# Substitutions in a nanobody designed against SarZ

The target is the HTH-type transcriptional regulator SarZ from Clostridium.

Target sequence: MSTTNKLIGKSISFLYRKKQIYLNTKLCEYGIGCSEYMYIISMPIDSSVNLSYLSNELGVDPALTTKVINSLVKKELVYKHRSENDKRSFEVSLTEKGKQIKPIIRKVLDEWTELMTKGMDNKTKESIIENLEIMVENIKYR

Starting nanobody, numbered sequentially rather than by an antibody scheme: DVQLQESGGGLVQAGGSLRLSCAASGSLLDYKSAGWWRQAPGKEREFVARIREDNRKLLADSVKGRFTISIDSAENTLALQMNRLKPEDTAVYYCFAEDNRRYWGQGTQVTVSS

Predicted complex (target, then binder):
């Protein structure tokens, strides 16, 4: 058993669970669930995106994307409409309420990152980002 | 569908250099990222390098400091400059371009002799 492999896996799982608790605490007054904030953050302020774009960016099942987007439409945070270029697909954009909530989510995410990286210099943070992106590349299309 | 075609592979002595090119039928600048993977005989494909639309670059640790990735927008080609090549770099190199899905080239063989 590789100690390095065990420590990487445990650390990722622990950080993920603690992040979810932190976000739930900070975002509950806005009615935003754990799976929903990622979609709002991934959507541009002034334009629309295809649903498949969101699934690919977030690394999630298209069925989950449809479910979450429908919930966000019901909460009046997102508009959903058929694409003019491909009537088989849907596009989504932020409502004015969604646009106002996006920077609030960004601030909470930035606070979490600062808590997690307290005591690290910028060179160390950049090294962490690069290595995490390599890990994502290794897994993304499995 | 985007068509991708690699070129520039071949046989080179250890310590030498090669430059791979990837020609695309559509504009590479329209994609979120483009890059290279490689596959050595009997091994899984592994990531080599990626360049994003904002020119942000990512290289695997095994090639950092030796390989450079770039897009030539005038020629609409993706390039991988490979310096100080090692026998471990021997592989088929595949270029990719990515938007909502990832498109792959056919691959070009690089062989580094000791």
């Amino acid at each position: 058993m590789s100690t390095t492999n065990k420590l990487i896996g445990k650390s990722i799982s622990f950080l993920y669970r603690k992040k979810q608790i932190y976000l739930n605490t900070k975002l509950c007054e806005y009615g935003i669930g754990c799976s929903e904030y990622m979609y709002i953050i991934s959507m541009p302020i002034d334009s629309s995106v295809n649903l498949s774009y969101l699934s690919n960016e977030l690394g999630v099942d298209p069925a989950l994307t449809t479910k979450v987007i429908n919930s966000l439409v019901k909460k009046e945070l997102v508009y959903k409409h058929r694409s003019e270029n491909d009537k088989r697909s849907f596009e989504v954009s932020l409502t004015e309420k969604g646009k106002q909530i996006k920077p609030i989510i960004r601030k909470v995410l930035d606070e979490w990152t600062e808590l997690m990286t307290k005591g690290m210099d910028n060179k160390t943070k950049e090294s962490i980002i690069e290595n995490l992106e390599i890990m994502v590349e290794n897994i993304k299309y499995r | 569908d985007v068509q991708l075609q690699e070129s520039g592979g071949g046989l080179v002595q250890a310590g030498g250099s090669l430059r791979l090119s990837c020609a695309a039928s559509g504009s590479l600048l329209d994609y979120k990222s483009a890059g290279w993977w490689r596959q050595a005989p009997g091994k899984e494909r592994e990531f080599v390098a990626r360049i994003r639309e904002d020119n942000r670059k990512l290289l695997a640790d095994s090639v950092k400091g030796r390989f450079t990735i770039s897009i030539d927008s005038a020629e609409n080609t993706l390039a991988l400059q490979m310096n100080r090549l090692k026998p471990e770099d021997t592989a088929v190199y595949y270029c990719f371009a990515e938007d909502n899905r990832r498109y792959w080239g056919q691959g070009t063989q690089v062989t580094v002799s000791s």

All structures and effects here come from computational prediction, and none has been confirmed by experiment.

## Design 1: L58R and N100Y

If the binder takes on L58R and N100Y, its complex is predicted to form far less readily. In the parent, CDR2 Leu58 packs against the target's Glu130, Glu133 and Ile134, while CDR3 Asn100 rests on target Tyr53 and makes a backbone hydrogen bond with Asn56. The variant finds no reliable binding position. Either larger side chain could be crowding its site, and both are dropped.

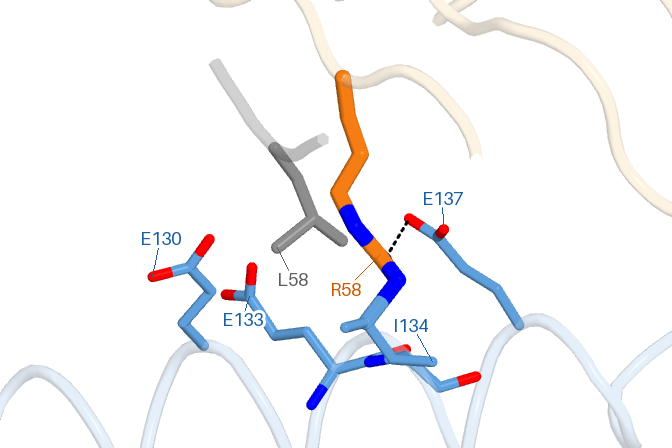
L58R beside target Glu130, Glu133, Ile134 and Glu137, with the old side chain gray, the new one orange and target residues blue. Here and below, any dashes link polar atoms that lie close in one sampled model; some don't hold up in repeat predictions, and the text doesn't count them.

## Design 2: R52K and N100I

Next to the parent, the R52K/N100I variant is predicted to bind about equally well. CDR2 Arg52 only grazes target Glu133, and lysine makes no lasting contact. Ile100 gives up the packing on target Tyr53 but keeps the bond to Asn56, plausibly because that bond uses the backbone. The parent stays.

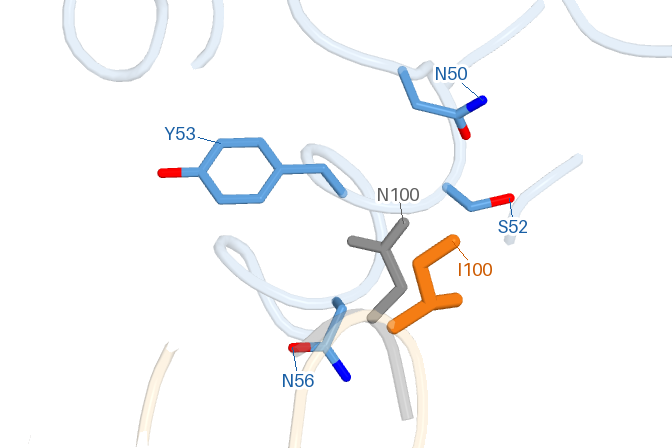
N100I with target Asn50, Ser52, Tyr53 and Asn56.

## Design 3: R56E

Modeling suggests that with R56E the binder loses affinity. CDR2 Arg56 just brushes target Ile129, and glutamate has no stable partner, so direct contacts explain little. Reversing the charge near the target's acidic Glu133 may be the cost. Arg56 is kept.

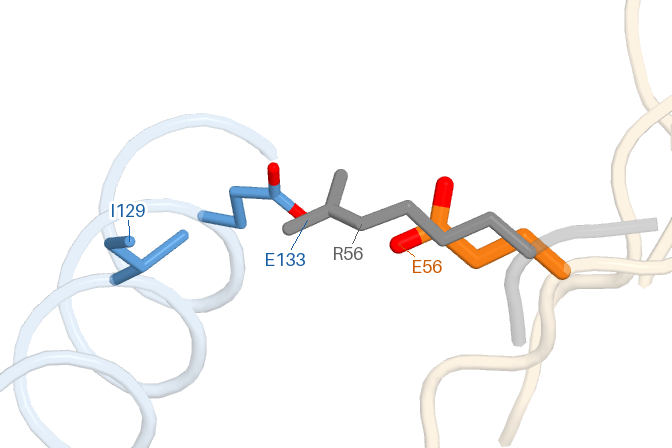
R56E with target Ile129 and Glu133.

## Design 4: E98Y

Introduced into the parent, E98Y produces a large loss in predicted binding. Although close to the target's like-charged Glu137, CDR3 Glu98 forms a salt bridge with target Lys140 and both packs and hydrogen-bonds with Tyr141. Tyrosine leaves the docking uncertain, probably because it removes the charge and adds bulk. Glu98 stays.

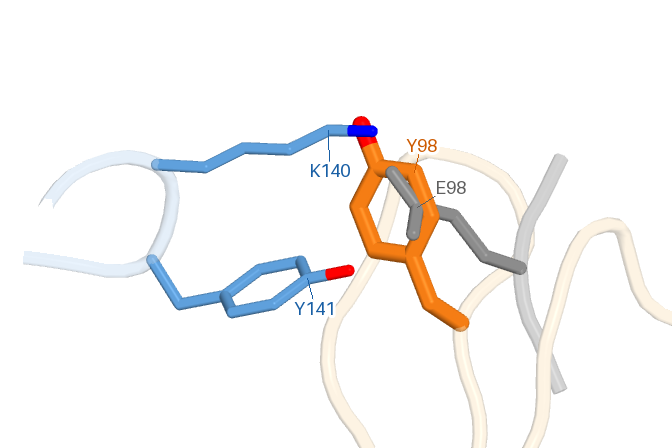
E98Y with target Lys140 and Tyr141.

## Design 5: N100D

With N100D, the complex is expected to form more readily. Like asparagine, Asp100 packs on target Tyr53, but it trades the backbone bond with Asn56 for packing and a hydrogen bond with Ser52. The binder's Lys32 now hydrogen-bonds to target Asn56, though it also nears the positive Lys140. A carboxylate is a good acceptor for a serine hydroxyl, which may explain the gain with almost no change in size. This becomes the parent.

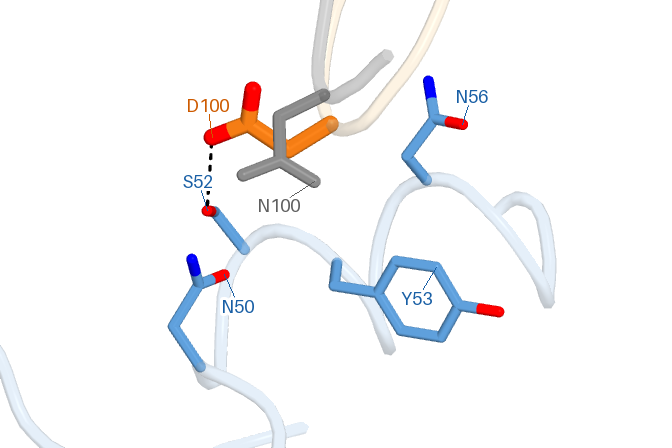
N100D with target Asn50, Ser52, Tyr53 and Asn56.

## Design 6: K32P and D99L

Compared with the new parent, the K32P/D99L variant binds better in the model. CDR1 Pro32 keeps the packing on target Tyr53. It gives up lysine's bonds to Asn56 and Glu57, but also escapes the like charge of Lys140. In CDR3, Asp99 grazes target Asn56, whereas Leu99 lightly touches Asn50 and Tyr53.

Other binder residues shift too. Arg52 gains a salt bridge with target Glu57, Glu98 packs on Tyr53, and Arg102 approaches Lys140. Arg56 loses a bridge to target Glu133, and Asp100 leaves Ser52, so that hydrogen bond appears dispensable. Nonpolar side chains may suit the ring of Tyr53, but neither substitution can be credited alone. Both are carried forward.

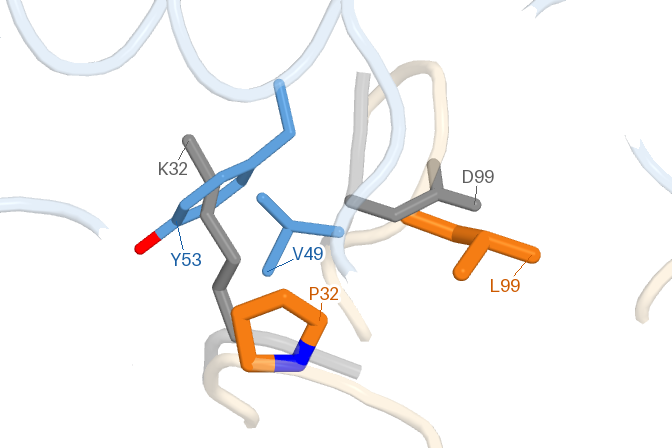
K32P and D99L near target Val49 and Tyr53, with the old binder overlaid on the new pose.

## Design 7: E53K

The model indicates that the binder retains its affinity after E53K. CDR2 Glu53 hardly reaches target Pro44, and lysine makes no consistent contact. Elsewhere, binder Arg56 regains target Glu133, and Glu98 and Leu99 bond to target Asn56. Meanwhile the Arg52 bridge, the Glu98 packing on Tyr53 and the Arg102 approach to Lys140 disappear. These shifts seem to cancel, and the parent stays.

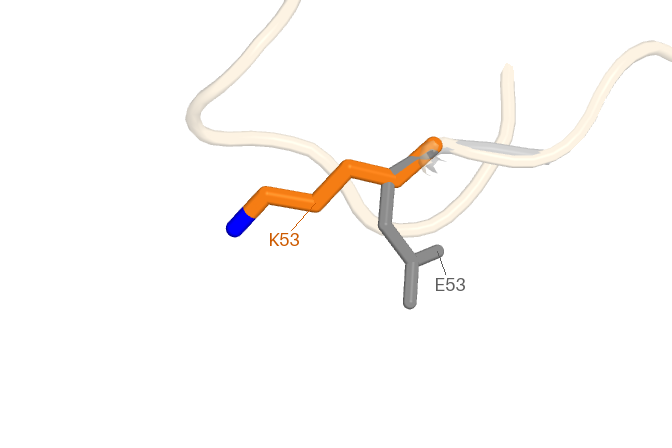
E53K, with the old binder overlaid on the new pose and no target residue close enough to draw.

## Design 8: S33A and R101Q

Added to the parent, S33A and R101Q produce no net change in computed binding. CDR1 position 33 has no steady partner with either residue, and CDR3 Gln101 skims target Asn56 and Tyr141 just as arginine does. Both positions look peripheral, and neither substitution is kept.

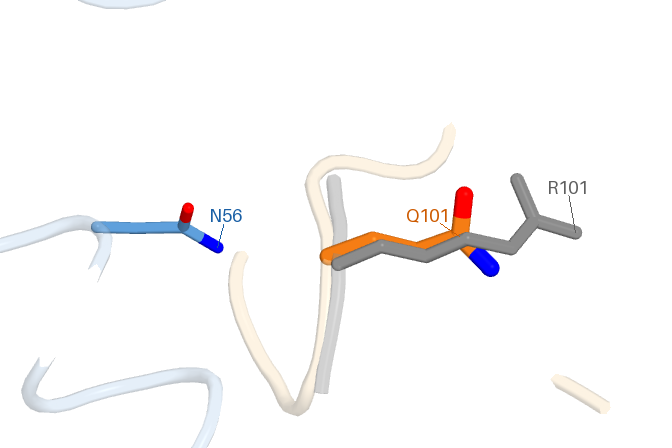
R101Q with target Asn56.

## Design 9: Y31F

If the binder carries Y31F, the complex is predicted to form about as readily. Neither ring holds a contact with the target from this CDR1 position, so the lost hydroxyl probably has no role in binding. Tyr31 remains.

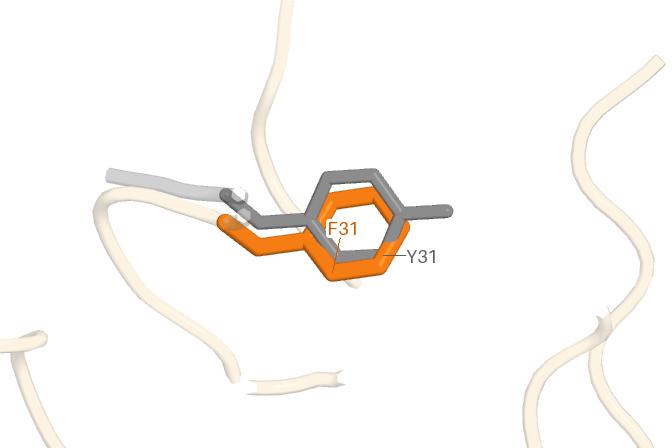
Y31F, with no target residue near enough to show.

## Design 10: R50K and D100N

Next to the parent, the R50K/D100N variant is predicted to bind worse. CDR2 Arg50 forms salt bridges with both Glu133 and Glu137 of the target, while lysine packs and pairs only with Glu137. Asn100 packs on target Ser52 and Tyr53 in place of Asn50. Binder Glu98 gains a hydrogen bond to target Asn56, but Pro32 loses Tyr53, Phe47 loses Ile134 and Arg52 loses Glu57.

Arginine's broad guanidinium group may span two carboxylates better than lysine's amine can. However, D100N also undoes an earlier gain, so the cause is ambiguous. Both are dropped.

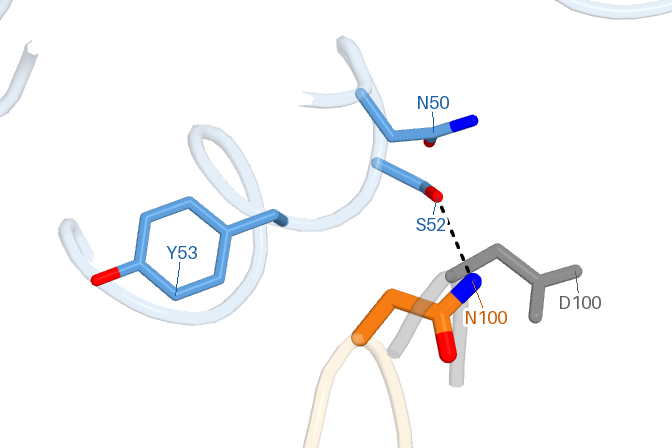
D100N with target Asn50, Ser52 and Tyr53.

## Design 11: L28V

Modeling suggests that the binder keeps its affinity with L28V. This CDR1 position makes no stable target contact as leucine or valine. Binder Asp100 picks up a backbone hydrogen bond with target Asn56, without evident benefit. The parent stays.

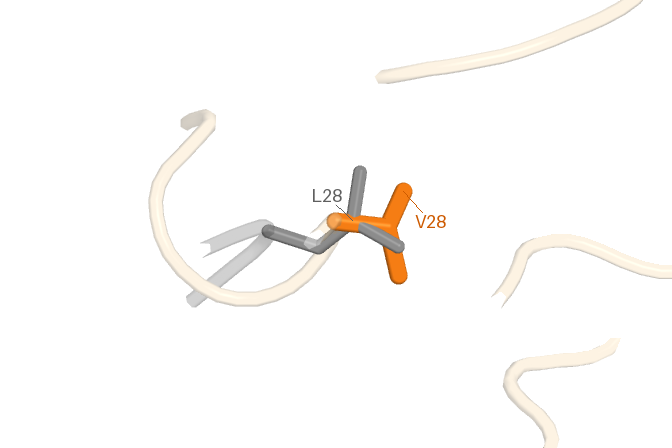
L28V, with no target residue within drawing range.

## Design 12: L58H and R102M

Placed in the parent, L58H and R102M produce a large loss in predicted binding, and no dependable pose emerges. Histidine puts a polar ring where leucine fits against target Glu130, Glu133 and Ile134. CDR3 Arg102 packs on target Tyr141 and forms a salt bridge with Glu137, which methionine cannot make. Either change could be responsible, and neither is kept.

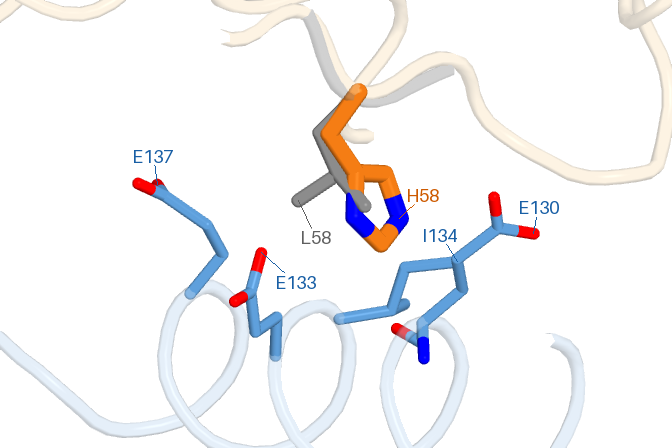
L58H with target Glu130, Glu133, Ile134 and Glu137, the variant overlaid on the parent's pose.

## Design 13: E98W

With E98W, the complex is expected to form much less readily. In this parent, Glu98 packs on target Tyr53 as well as engaging Lys140 and Tyr141. Tryptophan, like tyrosine before it, yields no convincing placement. Both results suggest that this site prefers a compact acid to a large neutral ring, so Glu98 stays.

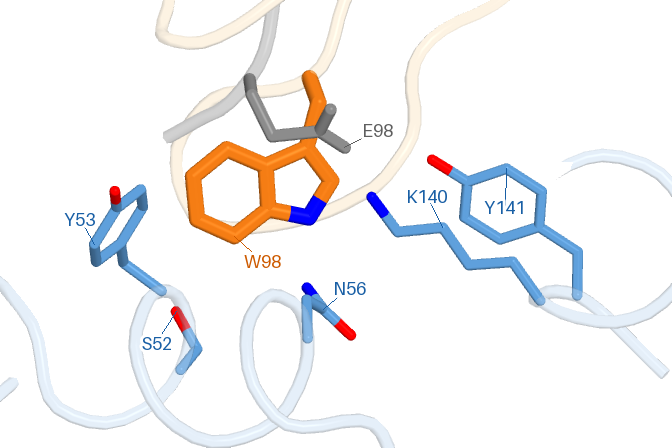
E98W with target Ser52, Tyr53, Asn56, Lys140 and Tyr141.

## Design 14: L99I and R102K

Compared with the parent, the L99I/R102K variant binds far worse in the model. The parent's Leu99 only brushes target Asn50 and Tyr53, while Arg102 engages Glu137 and Tyr141. Both substitutions are conservative, yet the variant has no trustworthy pose, which the old contacts do not readily explain. Both are dropped.

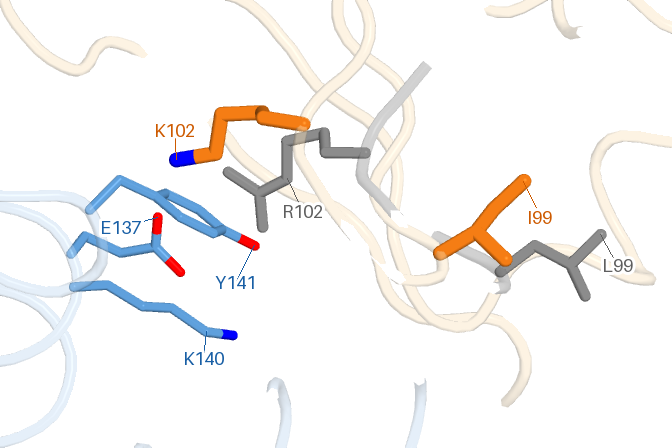
R102K and L99I with target Glu137, Lys140 and Tyr141.

## Design 15: R102K

The model indicates that the binder loses affinity with R102K alone. Lysine keeps the salt bridge with target Glu137 and the packing on Tyr141, and avoids Lys140. Binder Leu99 takes over from Glu98 on target Tyr53, and both bond to Asn56. The contacts give no clear reason for the loss, though arginine's flat guanidinium may fit better between an acid and an aromatic ring.

The milder drop than in design 14 implies that L99I adds harm there, perhaps because branching near the backbone alters the loop. Arg102 stays.

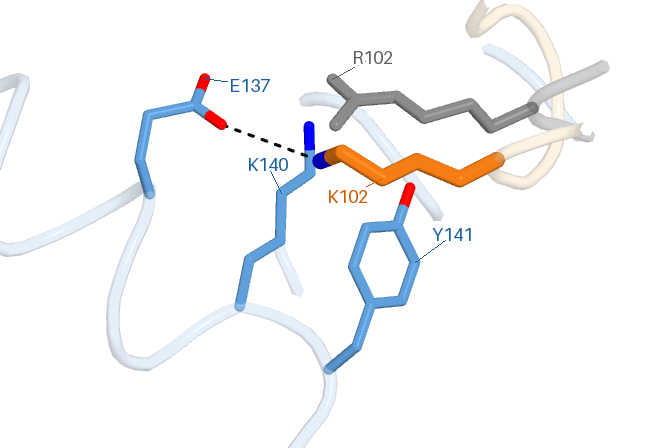
R102K with target Glu137, Lys140 and Tyr141.

## The best design and what SarZ wants

Design 6 is the best overall, carrying K32P, D99L and N100D. It is predicted to bind far better than the starting nanobody, with moderate confidence in the interface.

Final sequence: DVQLQESGGGLVQAGGSLRLSCAASGSLLDYPSAGWWRQAPGKEREFVARIREDNRKLLADSVKGRFTISIDSAENTLALQMNRLKPEDTAVYYCFAELDRRYWGQGTQVTVSS

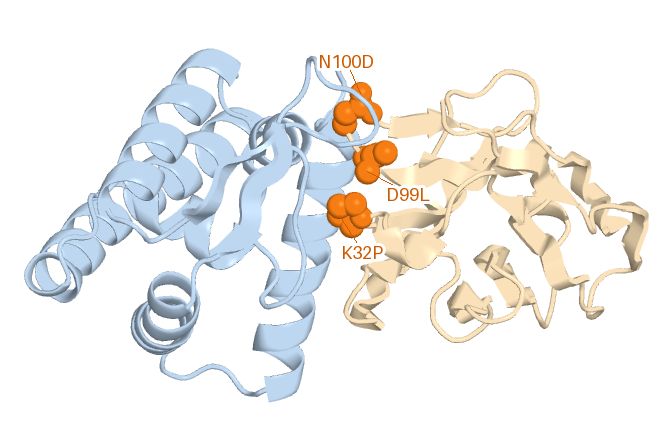
The final complex, with the target pale blue, the binder pale orange and side chains that differ from the start as orange spheres.

The predictions favor positive charge facing the target's acidic helix. Binder Arg50 pairs with Glu133 and Glu137, Arg102 with Glu137, and framework Lys64 with Glu130. Binder Leu58 and framework Trp37 and Phe47 supply nonpolar packing along the same helix, around Ile134 and Glu137. Just beyond it, target Lys140 and Tyr141 favor glutamate at binder position 98.

Around target Tyr53, the preferred combination is Pro32, Leu99 and Asp100, with binder Arg52 reaching Glu57. Binder positions 28, 31, 33, 53 and 101 tolerate the substitutions tried but offer no predicted gain.

The predictions argue against large aromatics at binder position 98, glutamate at 56 and lysine at 102, especially alongside isoleucine at 99. Arg50 and Leu58 also look worth preserving, although their replacements appear only in paired substitutions.